# Design review of a minibinder against a DUF1877 domain-containing protein

The target was a DUF1877 domain-containing protein from Exiguobacterium.

Target sequence: MMETTHYIRISPEVWVSFGQDPEMILDWLLHVHSQQRDTYETLTLPRIERFQKILGQIEIYIDGDDTYNLEMAVIGEELIVNEKQAVVVGILTPQLLHIVKDAMNAFTKEDVADMAFVDHDGFDDVWLKWTLLKRFCEEASERDELVLIYYE

Starting binder: KKPAYVKNFYKTLRVIITAYRDAVKSGSSDEKIENLLKVLKKILSIFFFSLDDDDDDFDELLDFLEEAISSRSDDPLAAELFELIRELRRRRR

Modelled complex:
């Protein structure tokens, strides 16, 4: 198990409480992982490299002629770094979560299978991750939440 | 034209490479230097599968990183970073 990616939903109130301080974000993450794991909705996806590559094939429009790739759902809009603890965190704002879930909803299972390029070996895993991430983003968007992306 | 999230990624990578280079030059503690190497490895790993073949800005950042870590080529984390850079350059073909 080489890489694990954690998506953690947080309310706007929790986000504001960090004051854009990387040490506060780290302290919160360590606390949640050690003592309050059941308090916050999380999604954990192992080995996301193939999934990320598929997301990178999908362009989405944000501001007229400007485009993003849906891979931003793995990378985030911005990275926050805590050097003291060697921690990197990505962020998805509520606006981007709304865009991500809408983009994912536009694709059928067959559409995703066509993009995967592969025989059936890896597709069930890709589709599971697609479905889980889409649902997670939908739920966060409905509640106007942010998502922190923690890379282990 | 690059998406904003890619520009933000490159900006963050450049800031951390610069912080590493400056920490080495100023004789910072081994712990600080090792933590910066861990961060650099993680940042490259996050973006490993997402890069366009013809991105000169990223090539410049890889050159900057490779030069910055060359003074500690015996460090295991620096060796891992060299291997990641080599693999990234191979994939761009």
């Amino acid at each position: 198990m080489m890489e694990t990616t954690h998506y953690i939903r947080i309310s706007p109130e929790v986000w504001v409480s960090f004051g854009q301080d990387p040490e506060m974000i780290l302290d919160w993450l360590l606390h949640v992982h050690s003592q309050q794991r059941d308090t916050y909705e999380t999604l954990t996806l192992p080995r996301i490299e193939r999934f990320q590559k598929i997301l990178g094939q999908i362009e989405i429009y944000i501001d007229g002629d400007d485009t993003y790739n849906l891979e931003m759902a793995v990378i985030g809009e911005e990275l926050i770094v805590n050097e003291k603890q060697a921690v990197v965190v990505g962020i998805l704002t509520p606006q981007l979560l709304h865009i991500v879930k809408d983009a994912m909803n536009a694709f059928t299972k067959e559409d995703v299978a066509d993009m995967a390029f592969v025989d059936h070996d890896g597709f069930d895993d890709v589709w599971l991750k697609w479905t889980l991430l889409k649902r997670f983003c939908e739920e966060a968007s409905e509640r106007d939440e942010l998502v922190l992306i923690y890379y282990e | 034209k690059k998406p904003a999230y890619v520009k933000n990624f490159y900006k963050t990578l450049r800031v951390i490479i610069t912080a590493y280079r400056d920490a080495v030059k100023s004789g910072s503690s081994d712990e600080k230097i090792e933590n910066l190497l861990k961060v650099l490895k993680k940042i490259l790993s996050i973006f490993f599968f997402s890069l366009d073949d013809d991105d000169d800005d990223f090539d410049e950042l890889l050159d900057f990183l490779e030069e910055a870590i060359s003074s500690r080529s015996d460090d295991p984390l620096a060796a891992e970073l060299f291997e990641l850079i080599r693999e990234l350059r191979r994939r761009r073909r």

All structures were predicted, and every binding outcome was computed from them rather than measured.

Trial 1. Once Ala4 was mutated to Lys, the binder was predicted to grip the target about as tightly as its parent, the starting design. In the binder's first helix, alanine had only grazed target Tyr68, while the longer lysine lay against it. The added contact brought no evident benefit, and Ala4 stayed.

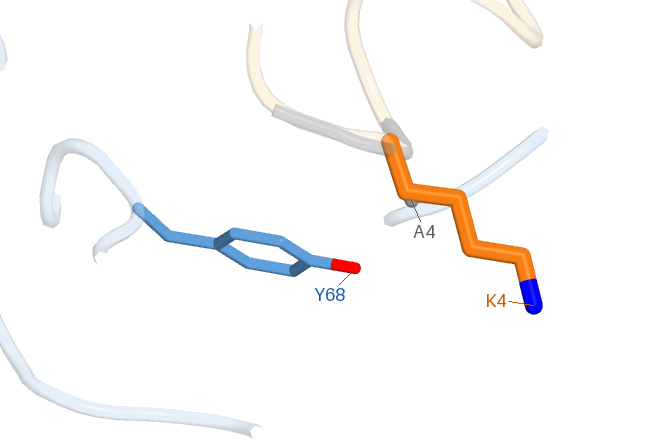
Ala4 to Lys beside target Tyr68, with the old side chain in gray, the new one in orange and the target residue in blue. Throughout, dashed lines are the polar contacts of just the one model drawn; the text counts only contacts that most of the models share.

Trial 2. Predicted binding, given Lys42 to Arg, Ile43 to Ala and Phe47 to Thr, dropped sharply, and the parent was kept. In the binder's second helix, Lys42 had touched target Val88 and Tyr151 and hydrogen-bonded to the latter's backbone; arginine bonded to the backbone of target Ala86 instead. Ala43 scarcely reached target Val88, and Thr47 traded contact with target Ile75 for a backbone hydrogen bond to target Gln52. Lost nonpolar packing was a plausible cause, though no single mutation could be blamed.

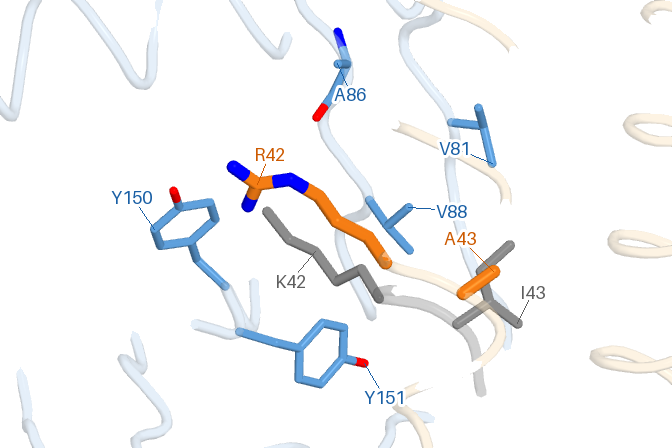
Lys42 to Arg and Ile43 to Ala, with target Val81, Ala86, Val88 and Tyr151.

Trial 3. Leu36 to Ile, Phe47 to Met and Phe49 to Gln, placed together in the parent, seemed inconsequential for predicted binding and were not kept. Binder residue 36 still met target Glu83, Met47 made no stable contact, and Gln49 reached target Gln52 as well as Glu49. This suggested that the binder could spare Phe47's contact with target Ile75, unless the other mutations compensated.

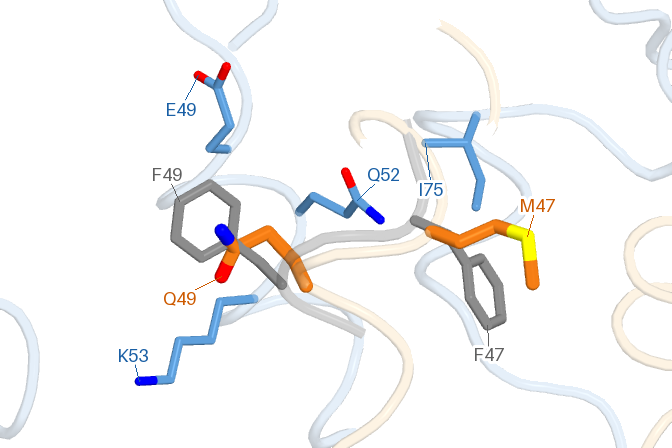
Phe49 to Gln and Phe47 to Met, with target Glu49, Gln52, Lys53 and Ile75.

Trial 4. When Val39 to Asp was introduced, modelled binding weakened greatly, so valine stayed. From the second helix, it had rested on Val81 and Ala86 in the target's strands. Aspartate kept only the Val81 contact, and placing a carboxylate against this nonpolar surface probably carried a large desolvation cost.

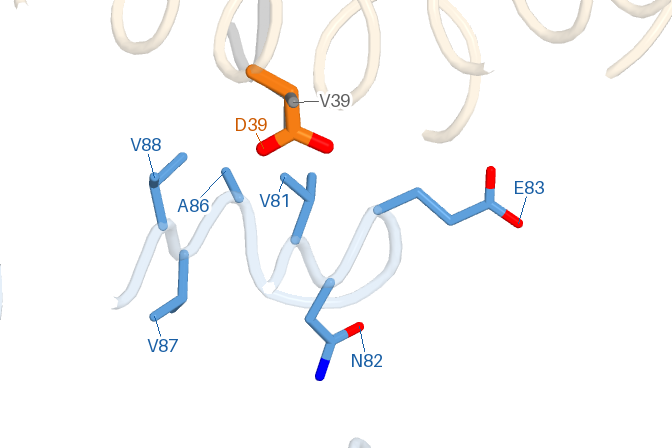
Val39 to Asp, with target Val81, Glu83, Ala86 and Val88.

Trial 5. Next to the parent, the Pro3 to Val variant was predicted to bind worse and was dropped. In the binder's N-terminal loop, valine kept proline's contact with target Tyr68 and added target Thr67. The contacts did not explain the decline.

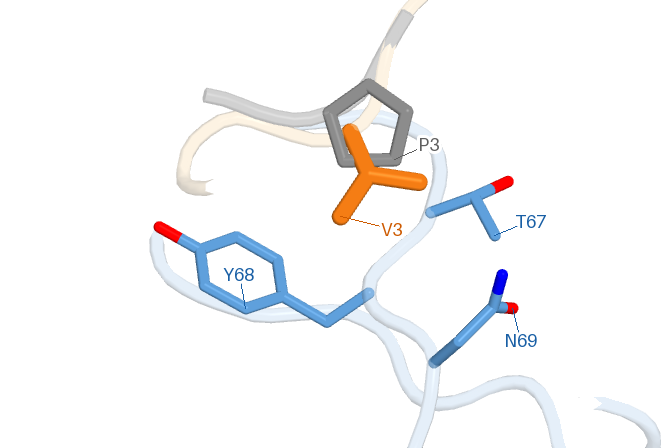
Pro3 to Val, with target Thr67, Tyr68 and Asn69.

Trial 6. The mutation evaluated was Ile46 to Tyr, and the result was a far looser predicted binder than the parent. Tyrosine kept this second-helix position's contacts with target Ile75 and Tyr151 and its backbone hydrogen bond to target Gln52, and added target Met2 and Leu79. However, binder Lys42 lost its hydrogen bond to the target Tyr151 backbone. The ring may have been too bulky to fit without disturbing its neighbours, and Ile46 was retained.

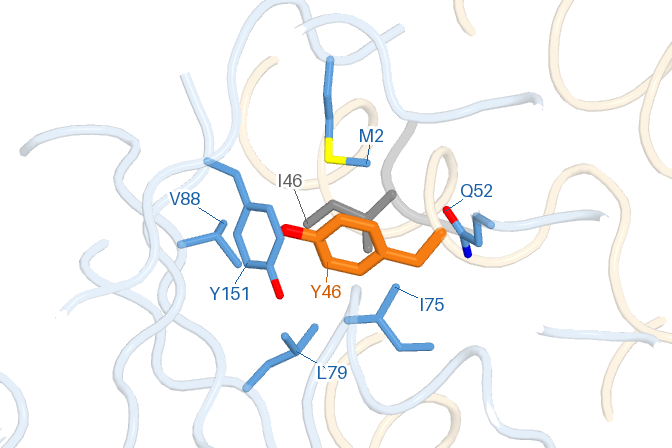
Ile46 to Tyr, with target Met2, Gln52, Ile75, Leu79 and Tyr151.

Trial 7. Once Ala19 to Asp, Lys38 to Arg and Phe49 to Gln were made, the binder was expected to grip more tightly than the parent, and all three were carried forward. In the first helix, Asp19 pressed against target Glu83, which alanine had only brushed, bringing like charges together. In the second, Arg38 lay on target Ala86 as lysine had, and Gln49 touched target Gln52 in addition to Glu49. Glutamine plausibly suited that polar patch, but it had also been part of the neutral set in trial 3. The contacts did not reveal the source of the gain.

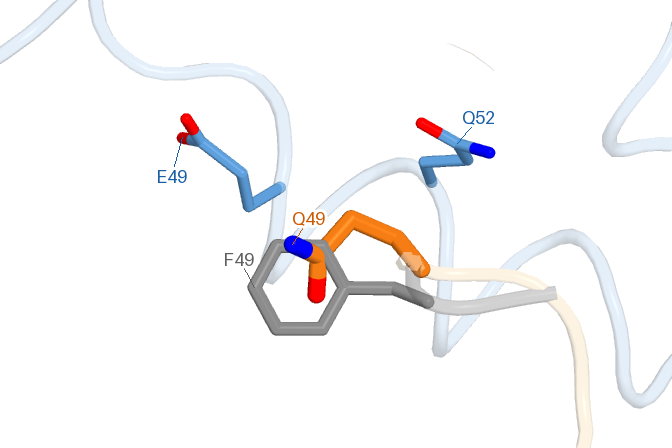
Phe49 to Gln, with target Glu49 and Gln52.

Trial 8. Computed binding, given Tyr5 to His, rose, and this variant became the parent. In the first helix, histidine kept the hydrogen bond to target Glu71 and the contacts with target Met72 and Glu77, while giving up target Tyr68 and Asn69 for Ile75. Nearby, the backbones of binder Lys2 and Ala4 gained hydrogen bonds to target Thr67, and binder Pro3 met target Asn69. The smaller side chain may have let the binder's N-terminus settle against this target loop.

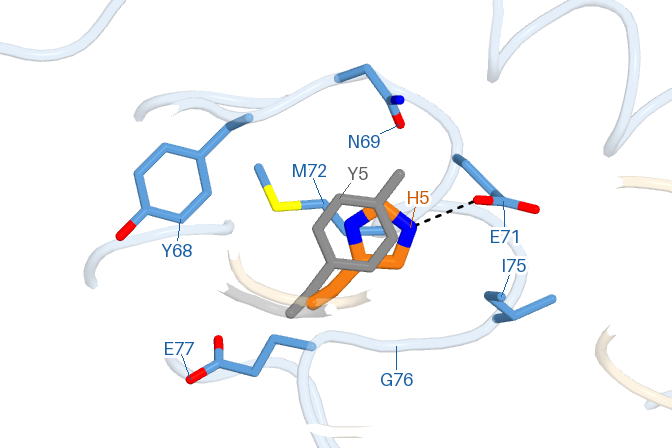
Tyr5 to His, with target Tyr68, Asn69, Glu71, Met72, Ile75 and Glu77.

Trial 9. Val39 to Ile, placed in the parent, appeared to make no difference to predicted binding and was not adopted. Isoleucine preserved the contacts with target Val81, Ala86 and Val88 and added Glu83, while binder Arg38 came off target Ala86. The site apparently had room for one more carbon on a branched aliphatic side chain.

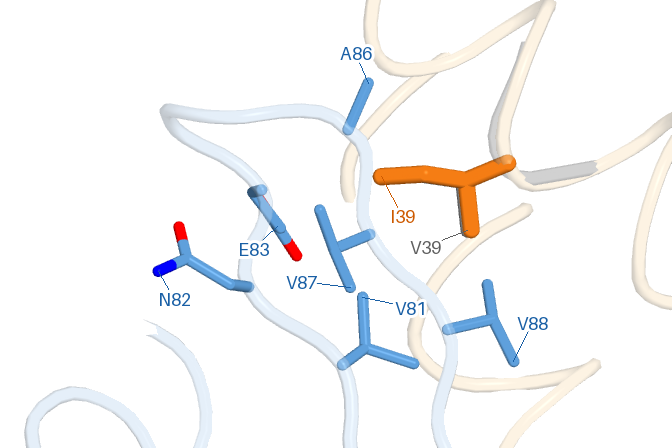
Val39 to Ile, with target Val81, Glu83, Ala86 and Val88.

Trial 10. When Ser50 to Val was introduced, modelled binding stayed about the same, and serine remained. Late in the second helix, its hydrogen bond to target Glu71 gave way to simple packing against that residue. The bond therefore seemed dispensable.

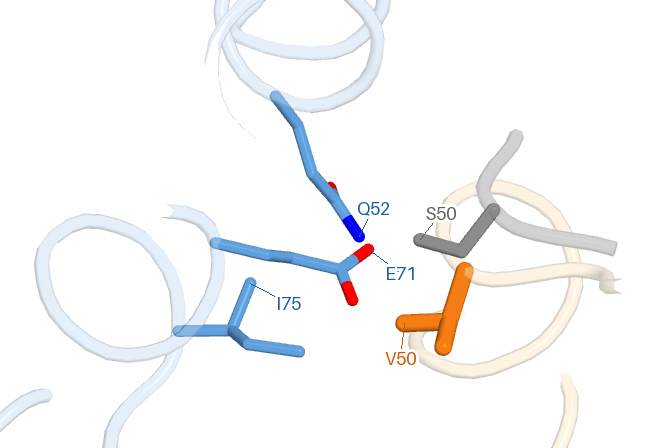
Ser50 to Val, with target Gln52, Glu71 and Ile75.

Trial 11. Next to the parent, the Pro3 to Thr variant was predicted to bind equally well, and proline stayed. Proline had rested on target Asn69, whereas threonine only skimmed target Thr67 and Asn69. Both the substituent and the parent differed from trial 5, so either could have accounted for the milder outcome.

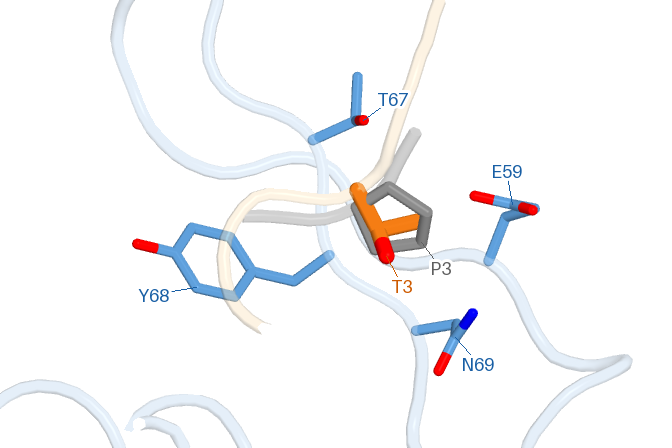
Pro3 to Thr, with target Thr67, Tyr68 and Asn69.

Trial 12. The mutation under evaluation was Val6 to Lys, and the resulting binder was computed to be about as tight as the parent, which was kept. Both side chains at this first-helix position made only glancing contact with target Glu71. The added positive charge formed no salt bridge.

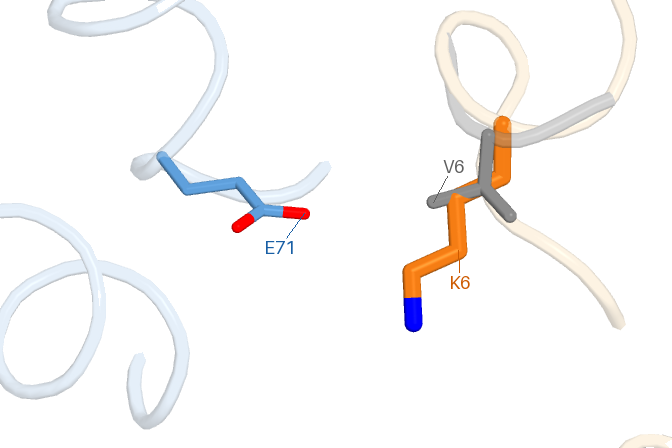
Val6 to Lys, with target Glu71.

Trial 13. Once His5 was mutated to Asn, the binder was predicted to hold the target about as tightly as the parent, so histidine stayed. Asparagine still touched target Met72 and Glu77, exchanged target Ile75 for Tyr68, and hydrogen-bonded to the backbone of target Asn69 instead of to Glu71. Binder Lys2 lost its bond to target Thr67. A compact polar side chain seemed to matter more here than a particular bonding partner.

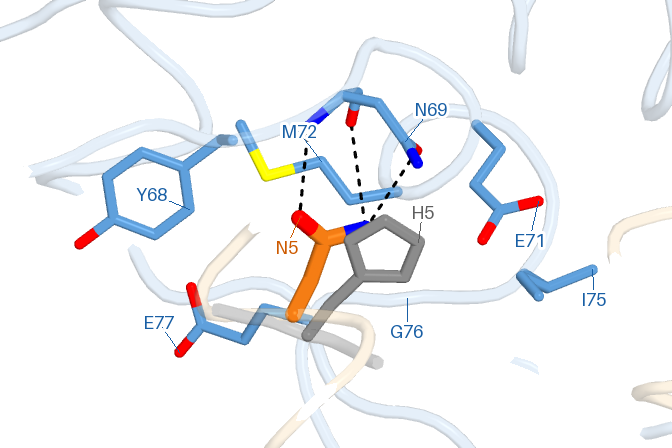
His5 to Asn, with target Tyr68, Asn69, Glu71, Met72 and Glu77.

Trial 14. Predicted binding, given Val39 to Phe, fell steeply, and the mutation was discarded. The ring kept target Ala86 and Val88 but left Val81 for Glu83 and Val87. Farther away, binder Lys2, Pro3 and Phe9 lost contacts with target Thr67, Asn69 and Ile75, respectively. Since isoleucine had been tolerated, the larger ring probably shifted how the binder sat.

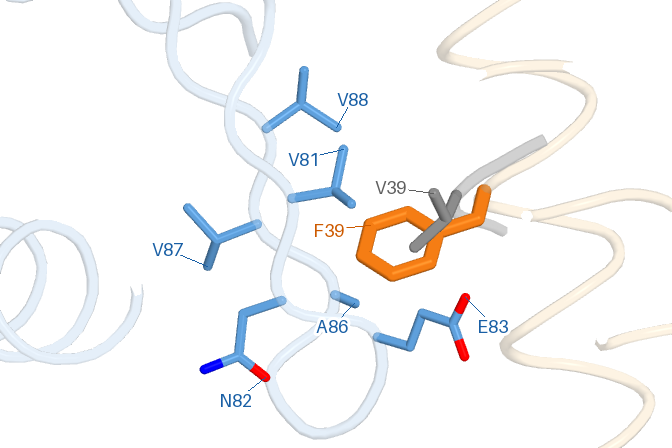
Val39 to Phe, with target Val81, Glu83, Ala86, Val87 and Val88.

Trial 15. Ser50 to Arg, placed in the parent, seemed neutral for computed binding and was not kept. A salt bridge replaced the hydrogen bond to target Glu71, and binder Lys1 gained a hydrogen bond to the backbone of target Asp65. The cost of ordering and desolvating arginine may have offset the attraction.

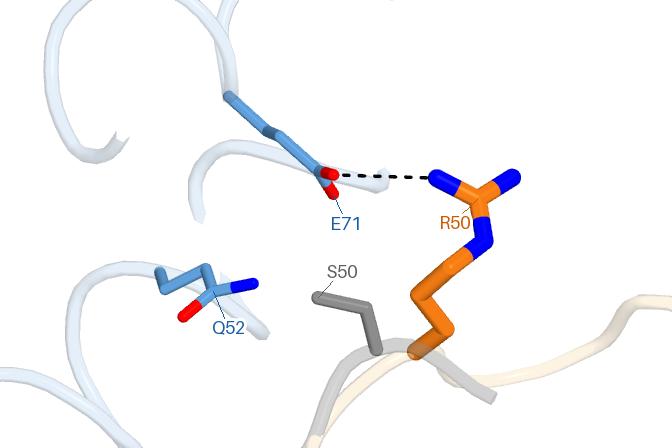
Ser50 to Arg, with target Gln52 and Glu71.

The best design came from trial 8. It carried Tyr5 to His, Ala19 to Asp, Lys38 to Arg and Phe49 to Gln, had a confidently modelled interface, and was predicted to bind better than the start.

Final binder: KKPAHVKNFYKTLRVIITDYRDAVKSGSSDEKIENLLRVLKKILSIFFQSLDDDDDDFDELLDFLEEAISSRSDDPLAAELFELIRELRRRRR

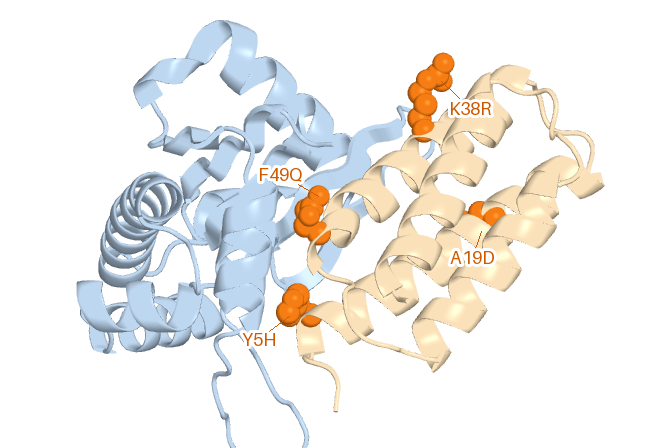
The final complex, with the target in pale blue, the binder in pale orange and side chains that differ from the start as orange spheres.

Overall, the predictions favored a nonpolar interface core, with binder Phe9, Ile16, Val39, Ile43 and Ile46 covering target Ile75, Leu79, Val81, Ala86 and Val88. On the binder, they preferred Val or Ile at 39, Ile over Tyr at 46, and a compact polar residue such as His or Asn at 5. Binder Phe9 and Ile16 were never varied, and Asp19, Arg38 and Gln49 were supported only as a set. Binder positions 4, 6 and 50 tolerated what was tried, including positive charge, without predicted gain. The mutations to avoid, by these predictions, were Asp or Phe at 39, Tyr at 46, the combination of Arg42, Ala43 and Thr47, and, at least in the starting design, Val at 3.